# Fitting a minibinder to catechol 2,3-dioxygenase

This site on bacterial catechol 2,3-dioxygenase places nonpolar side chains among charged ones, across a surface of strands and loops. A binder must cover the greasy parts without stranding polar groups away from water or a partner. Every effect on binding described here is estimated from computed structures, and none has been tested experimentally.

Target sequence: MANNGPKSGTGNPRGAPRRGLWRRGLAEAFGSRGMTLNIDHVALNAVSLEKEVQFFVDFLGLEILQKWESPRQAYVGSKEGPVIGLIENPDYDGSVFTMAHLAFSVPESEFDGWVKKINESDLPVIAGPREQRGGRTILFRTPSKNIVEVCYPEARKTIEQKAY

Starting minibinder: MEQVRRTLTYLEGEARKLDNKGNRREALRLLRELRRAVNRGEVTEAQANEGLERIAFSYIYDV

Predicted structure:
Amino acid sequence: MANNGPKSGTGNPRGAPRRGLWRRGLAEAFGSRGMTLNIDHVALNAVSLEKEVQFFVDFLGLEILQKWESPRQAYVGSKEGPVIGLIENPDYDGSVFTMAHLAFSVPESEFDGWVKKINESDLPVIAGPREQRGGRTILFRTPSKNIVEVCYPEARKTIEQKAY
Amino acid sequence: MEQVRRTLTYLEGEARKLDNKGNRREALRLLRELRRAVNRGEVTEAQANEGLERIAFSYIYDV
Repeated sequence: MANNGPKSGTGNPRGAPRRGLWRRGLAEAFGSRGMTLNIDHVALNAVSLEKEVQFFVDFLGLEILQKWESPRQAYVGSKEGPVIGLIENPDYDGSVFTMAHLAFSVPESEFDGWVKKINESDLPVIAGPREQRGGRTILFRTPSKNIVEVCYPEARKTIEQKAY
Repeated sequence: MEQVRRTLTYLEGEARKLDNKGNRREALRLLRELRRAVNRGEVTEAQANEGLERIAFSYIYDV
């Protein structure tokens, strides 16, 4: 069904009786093309900033983009990828239950190499390798006990078209 | 241990909703074992939370 996307400019939502901040006026003022929001960065606790930076750089292959000494913080990432903030917090308790995590997609051909690297490390595996969303995933902890996932395919490629 | 017990109860509810029968059965089995260990004082809070995370990411969630 090429080029038969939703009719653009069909006007106001039908059957939307809601009021308040989501009234039609707000939607028209911004429009979908007029609102651009991208993730600028995510920030994580680092029990030891040096060890956490070493993980993101040496283990994951990212780069130090910036460091601060007062207070101690860093940006890691790549020049064209997302920026990850690491904020030193020696009191961070990564043993408290959480499902919050950061996922990195990799090419399918490299996934087994990542599993091998993770399993040969001292970093604890939480789950995987296992099948997920038509691909595979593995989740493990950083030195600060942040949760990281390595997976394929990209989550965006797994999204199903459904009415919500 | 209050948070651990709340998380156990929550994950049991979510596991019961799983369509995959093997994952549902295994998640519920492991949660039951963990609850017993918690009730018997056989695990620390940190150990219990580690177990909860392993169960959640291995059997229950796909994000």

Residues numbered up to 63 below belong to the binder, and higher numbers to the target. Initially, T7 on helix 1 joins N49, L52 and E53 on helix 3 around target F97, and E53 forms a salt bridge with R141. Further along helix 3, R54 lies against I126, while F57 nestles among M99, H101, I126, L139 and I147. The binder's terminal loop meets R130, Q132 and R133.

## V63→I

Enlarging the last residue leaves the mutant scoring about level with the starting design, which is retained. Valine only grazes target H101, Q132, R133 and E149. With isoleucine, the backbone forms a hydrogen bond to H101, without evident benefit.

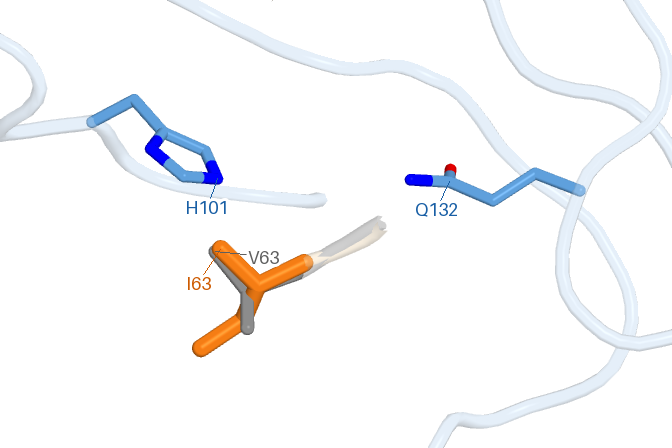
V63→I beside target H101 and Q132, with the old side chain gray, the new one orange and target residues blue. Dashes in these pictures mark polar contacts in a single prediction; the text goes by what most predictions agree on, which may be fewer bonds.

## A56→P

This mutant scores far below the starting design. A56, in helix 3, makes only glancing contact with target M99, yet with proline the binder cannot be placed reliably. Proline lacks the amide hydrogen that helical bonding requires, so it probably distorts the main binding helix.

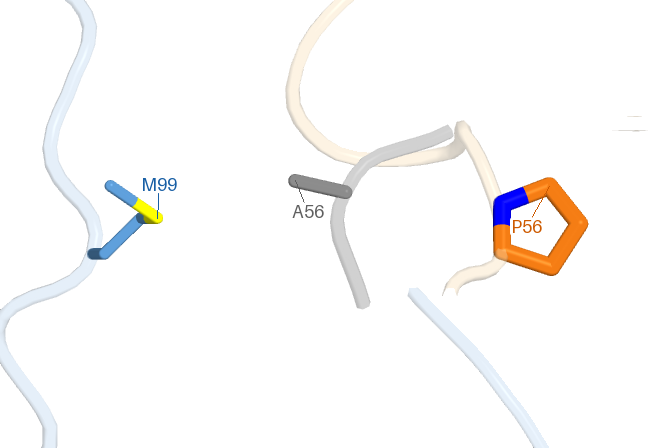
A56→P near target M99, with the mutant laid onto the earlier design's pose.

## T7→I and D19→E

The double mutant is expected to be a stronger binder and becomes the best design so far. Position 7 rests against target F97 before and after, while loop position 19 has no lasting target contact in either form. Isoleucine may suit the aromatic ring better than polar threonine, but the two mutations' contributions cannot be separated.

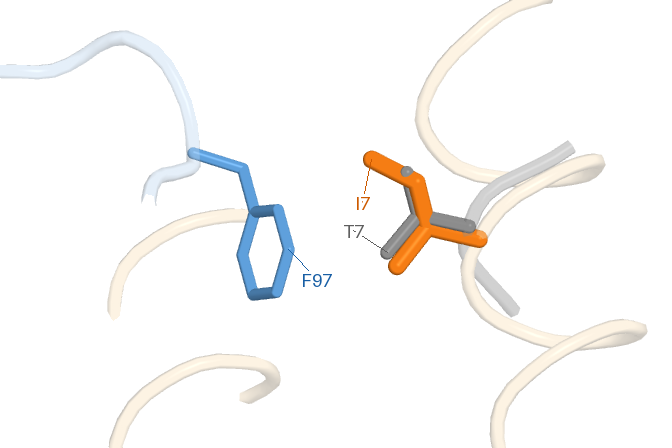
T7→I beside target F97.

## F57→L

Leucine scores about the same as the best design so far and is not adopted. It keeps the contact with target M99 and the backbone hydrogen bond to R130, but gives up H101, I126, L139 and I147. Binder A56 now settles against M99, perhaps offsetting some of the loss.

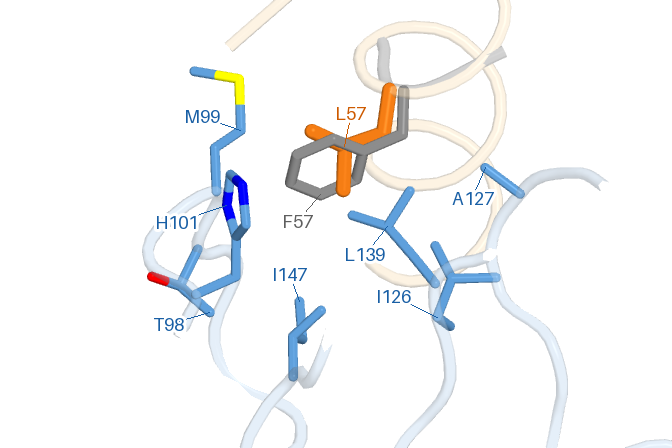
F57→L among target M99, H101, I126, L139 and I147.

## R54→M

Predicted binding is essentially unchanged, so arginine stays. R54 touches target I126 and donates a hydrogen bond to the backbone of V125. Methionine merely brushes I126 and A127, and binder F57 also loses touch with I126, suggesting that these contacts are dispensable here.

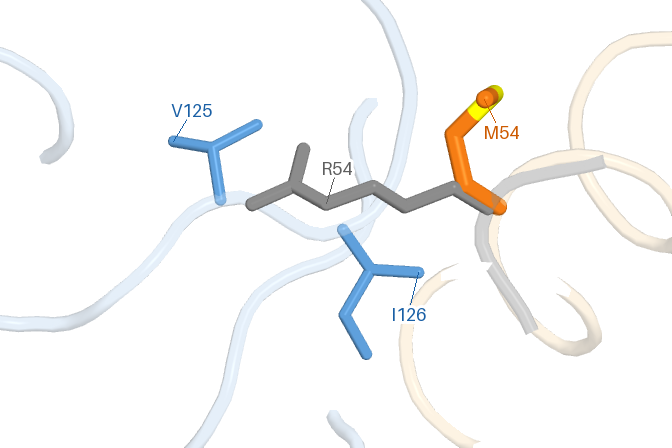
R54→M beside target V125 and I126.

## A56→F

This mutant scores on a par with the best design so far and is set aside. The ring reaches target M99 more fully than alanine does, binder Y10 joins it, and Y61 shifts from M99 to pack and hydrogen-bond with H101. However, N49 loses its hydrogen bond to the S95 backbone and R54 leaves I126, so gains and losses may cancel.

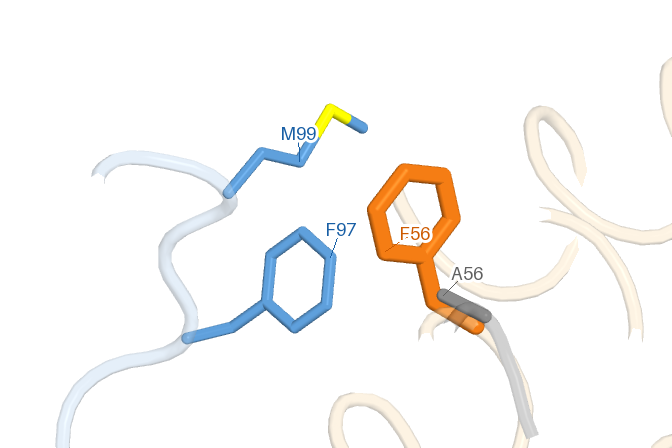
A56→F beside target F97 and M99.

## F57→W

The tryptophan mutant is expected to be a weaker binder and is dropped. It preserves most of phenylalanine's contacts but loses target I147, while binder R54 loses I126. The larger ring system may fit this space awkwardly.

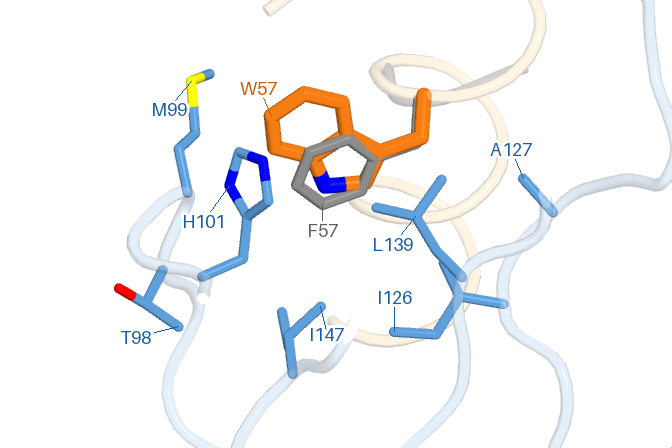
F57→W among target M99, H101, I126, L139 and I147.

## Y61→N

With asparagine in the terminal loop, the mutant scores above the best design so far and replaces it. Tyrosine lies against target M99, with its backbone hydrogen-bonded to R130; asparagine instead makes a backbone hydrogen bond to Q132. A small polar residue may let the loop settle more comfortably, although the contacts alone do not establish why.

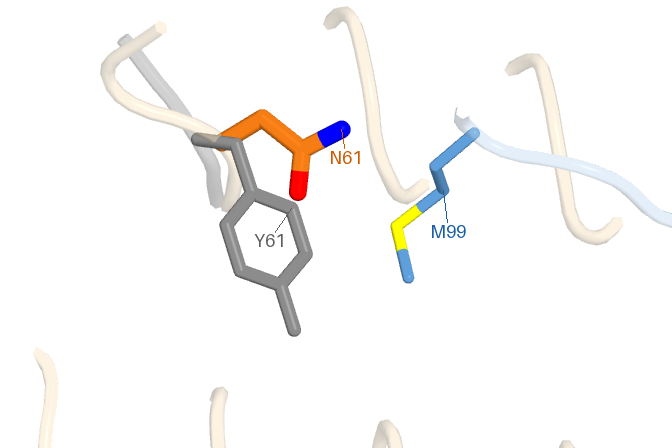
Y61→N near target M99.

## V63→D

Aspartate at the chain's end gives a much weaker predicted binder and is not kept. Where valine makes only light contact, D63 forms a salt bridge with target R133, but neighboring D62 loses its backbone hydrogen bond to that arginine. Another carboxylate close to D62, the terminus and target E149 may cost more in repulsion and lost hydration than the bridge repays.

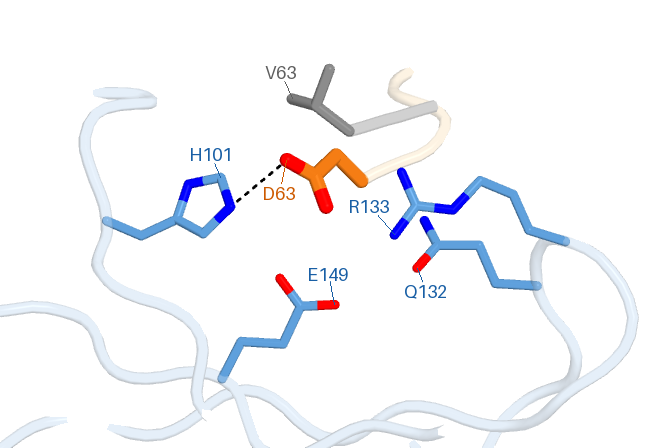
V63→D among target H101, Q132, R133 and E149.

## F57→V

This mutant scores far below the best design so far. Valine retains target I126, L139 and the backbone bond to R130, but loses M99, H101 and I147. Because leucine shed contacts harmlessly in an earlier design, lost contact in general is an incomplete explanation. Valine's failure to reach M99, or its lower helix propensity, may be the difference.

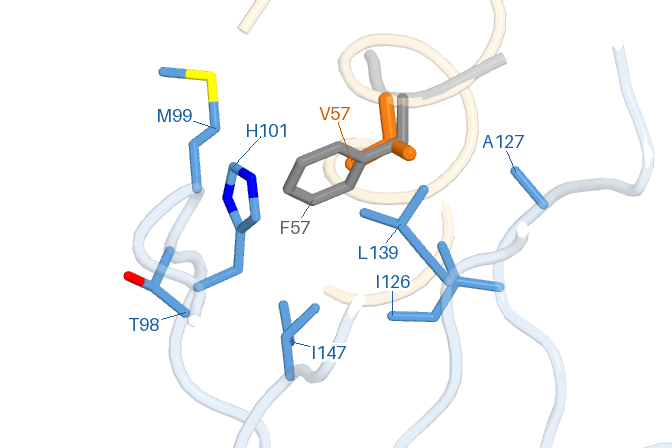
F57→V among target M99, H101, I126, L139 and I147.

## E53→V

Valine here is expected to make a stronger binder, and it is carried forward. Glutamate touches target F97, hydrogen-bonds to the T98 backbone and pairs with R141. Valine gives up the polar interactions and lies against both F97 and I126, while binder E50 takes over the salt bridge. The likely gain is better nonpolar coverage with R141 still paired.

Elsewhere, the backbones of N61 and V63 gain hydrogen bonds to R130 and R133, respectively, while R54 loses its bond to V125 and F57 its contact with I147.

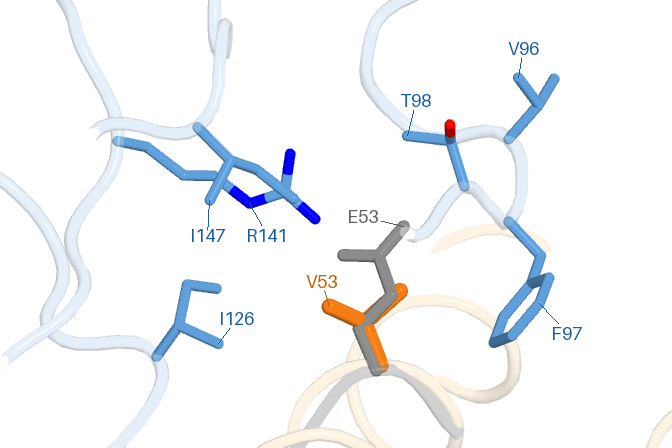
E53→V among target F97, T98, I126 and R141.

## L52→R

The arginine mutant scores below the best design so far, so leucine remains. Both side chains reach from helix 3 to target F97, and the contacts therefore do not explain the drop. A flexible, charged residue is plausibly a poorer partner for the ring than compact, nonpolar leucine.

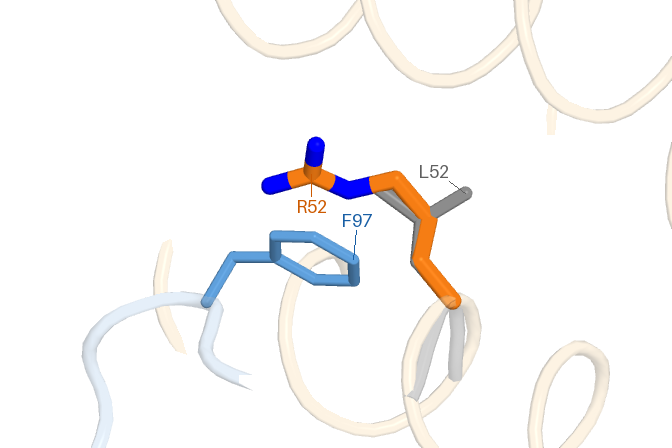
L52→R beside target F97, with the old binder laid onto the new pose.

## E50→Y

A far weaker binder is predicted, and the mutation is discarded. E50 supplies the salt bridge to target R141, and with tyrosine no dependable binding arrangement emerges. Loss of the charge is a likely cause, though the ring's bulk could contribute.

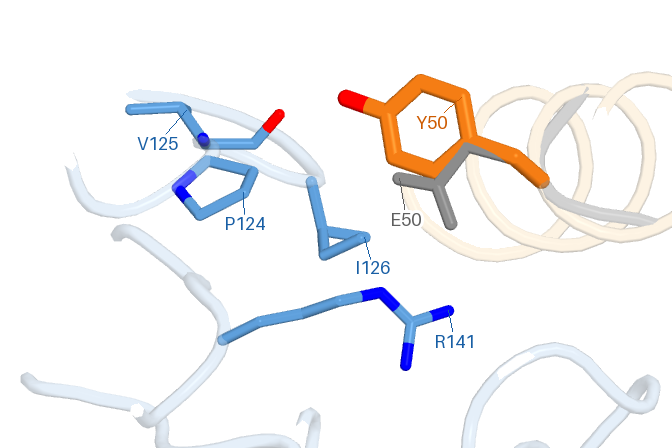
E50→Y near target P124, V125, I126 and R141, with the mutant laid onto the earlier design's pose.

## V63→S

Serine scores roughly even with the best design so far, which stands. It keeps valine's backbone hydrogen bond to target R133, adds bonds to Q132 and E149, and touches L139. Binder D62 gains contact with Q132, but N61 and D62 lose their backbone bonds to Q132 and R133, respectively. The loop appears to exchange one polar network for a comparable one.

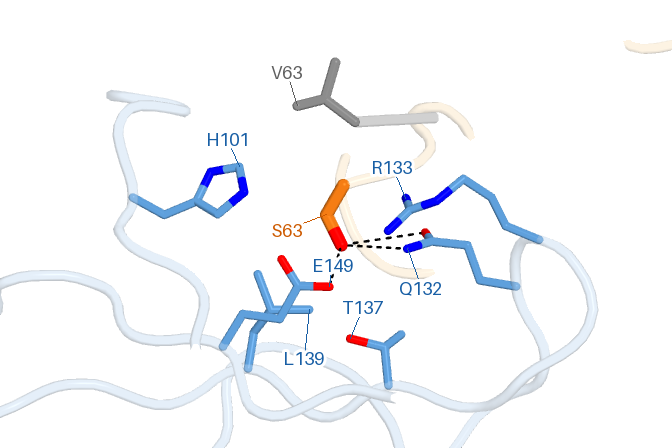
V63→S among target Q132, R133, L139 and E149.

## E14→Q and D62→Q

Neutralizing both acids makes little difference to predicted binding, and neither mutation is kept. Position 14, in helix 1, has no persistent target contact either way. Position 62 bonds to target R133 through its backbone, which glutamine preserves. Binder L11 gains contact with F97 and F57 with I147, while N61 loses its bond to R130.

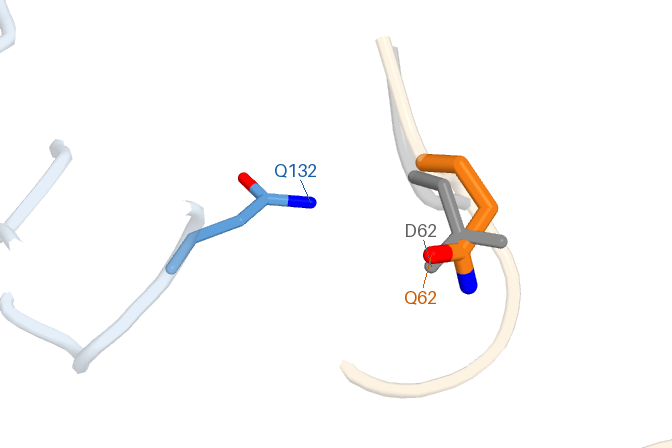
D62→Q beside target Q132.

## E50→M

Methionine scores far below the best design so far, and glutamate stays. As with tyrosine, the acidic partner of target R141 is gone and the binder's placement is uncertain. That a flexible chain and a rigid ring fare alike points to the missing charge.

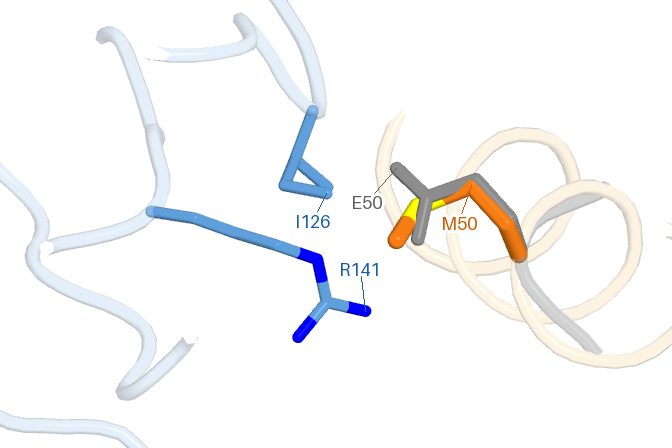
E50→M near target I126 and R141, with the mutant laid onto the earlier design's pose.

## R54→Q

This mutant is expected to bind about as well as the best design so far and is not adopted. Glutamine leans on target I126 as arginine does. Together with the methionine result, this suggests that position 54 needs no positive charge.

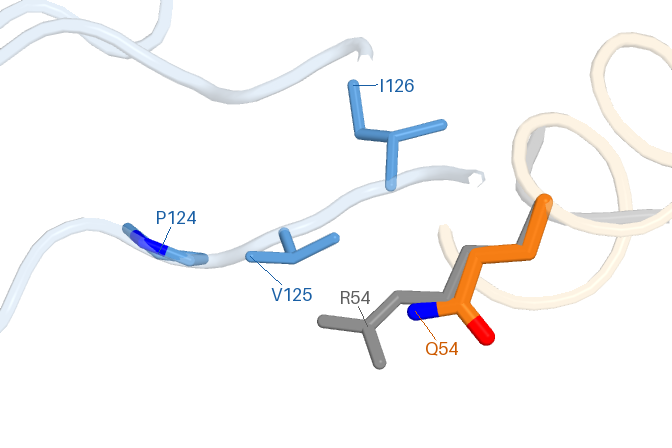
R54→Q beside target P124, V125 and I126.

## T7→I, D19→E, E53→V and Y61→N together

The best design overall carries these four mutations. It scores far above the starting design, and its interface is predicted with confidence.

Final sequence: MEQVRRILTYLEGEARKLENKGNRREALRLLRELRRAVNRGEVTEAQANEGLVRIAFSYINDV

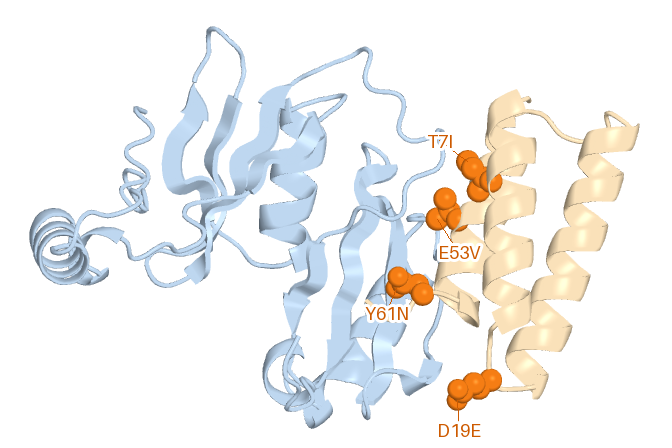
The final complex, with the target pale blue, the binder pale orange and side chains that differ from the start as orange spheres.

The predictions favor a binder that surrounds target F97 with nonpolar side chains at positions 7, 52 and 53, although I7 is assessed only alongside E19. Nearby, N49 hydrogen-bonds to the S95 backbone and touches V96 and F97. With valine at 53, they strongly favor glutamate at 50 to pair with R141. Position 57, facing M99, H101, I126 and L139, suits phenylalanine, with leucine comparable where tried.

The terminal loop holds R130, Q132 and R133 through backbone hydrogen bonds, and asparagine is preferred to tyrosine at 61. Position 54 is tolerant, 56 accepts alanine or phenylalanine, and 63 accepts valine, isoleucine or serine. The models disfavor proline at 56, arginine at 52, tryptophan or especially valine at 57, aspartate at 63, and leaving target R141 without an acidic partner.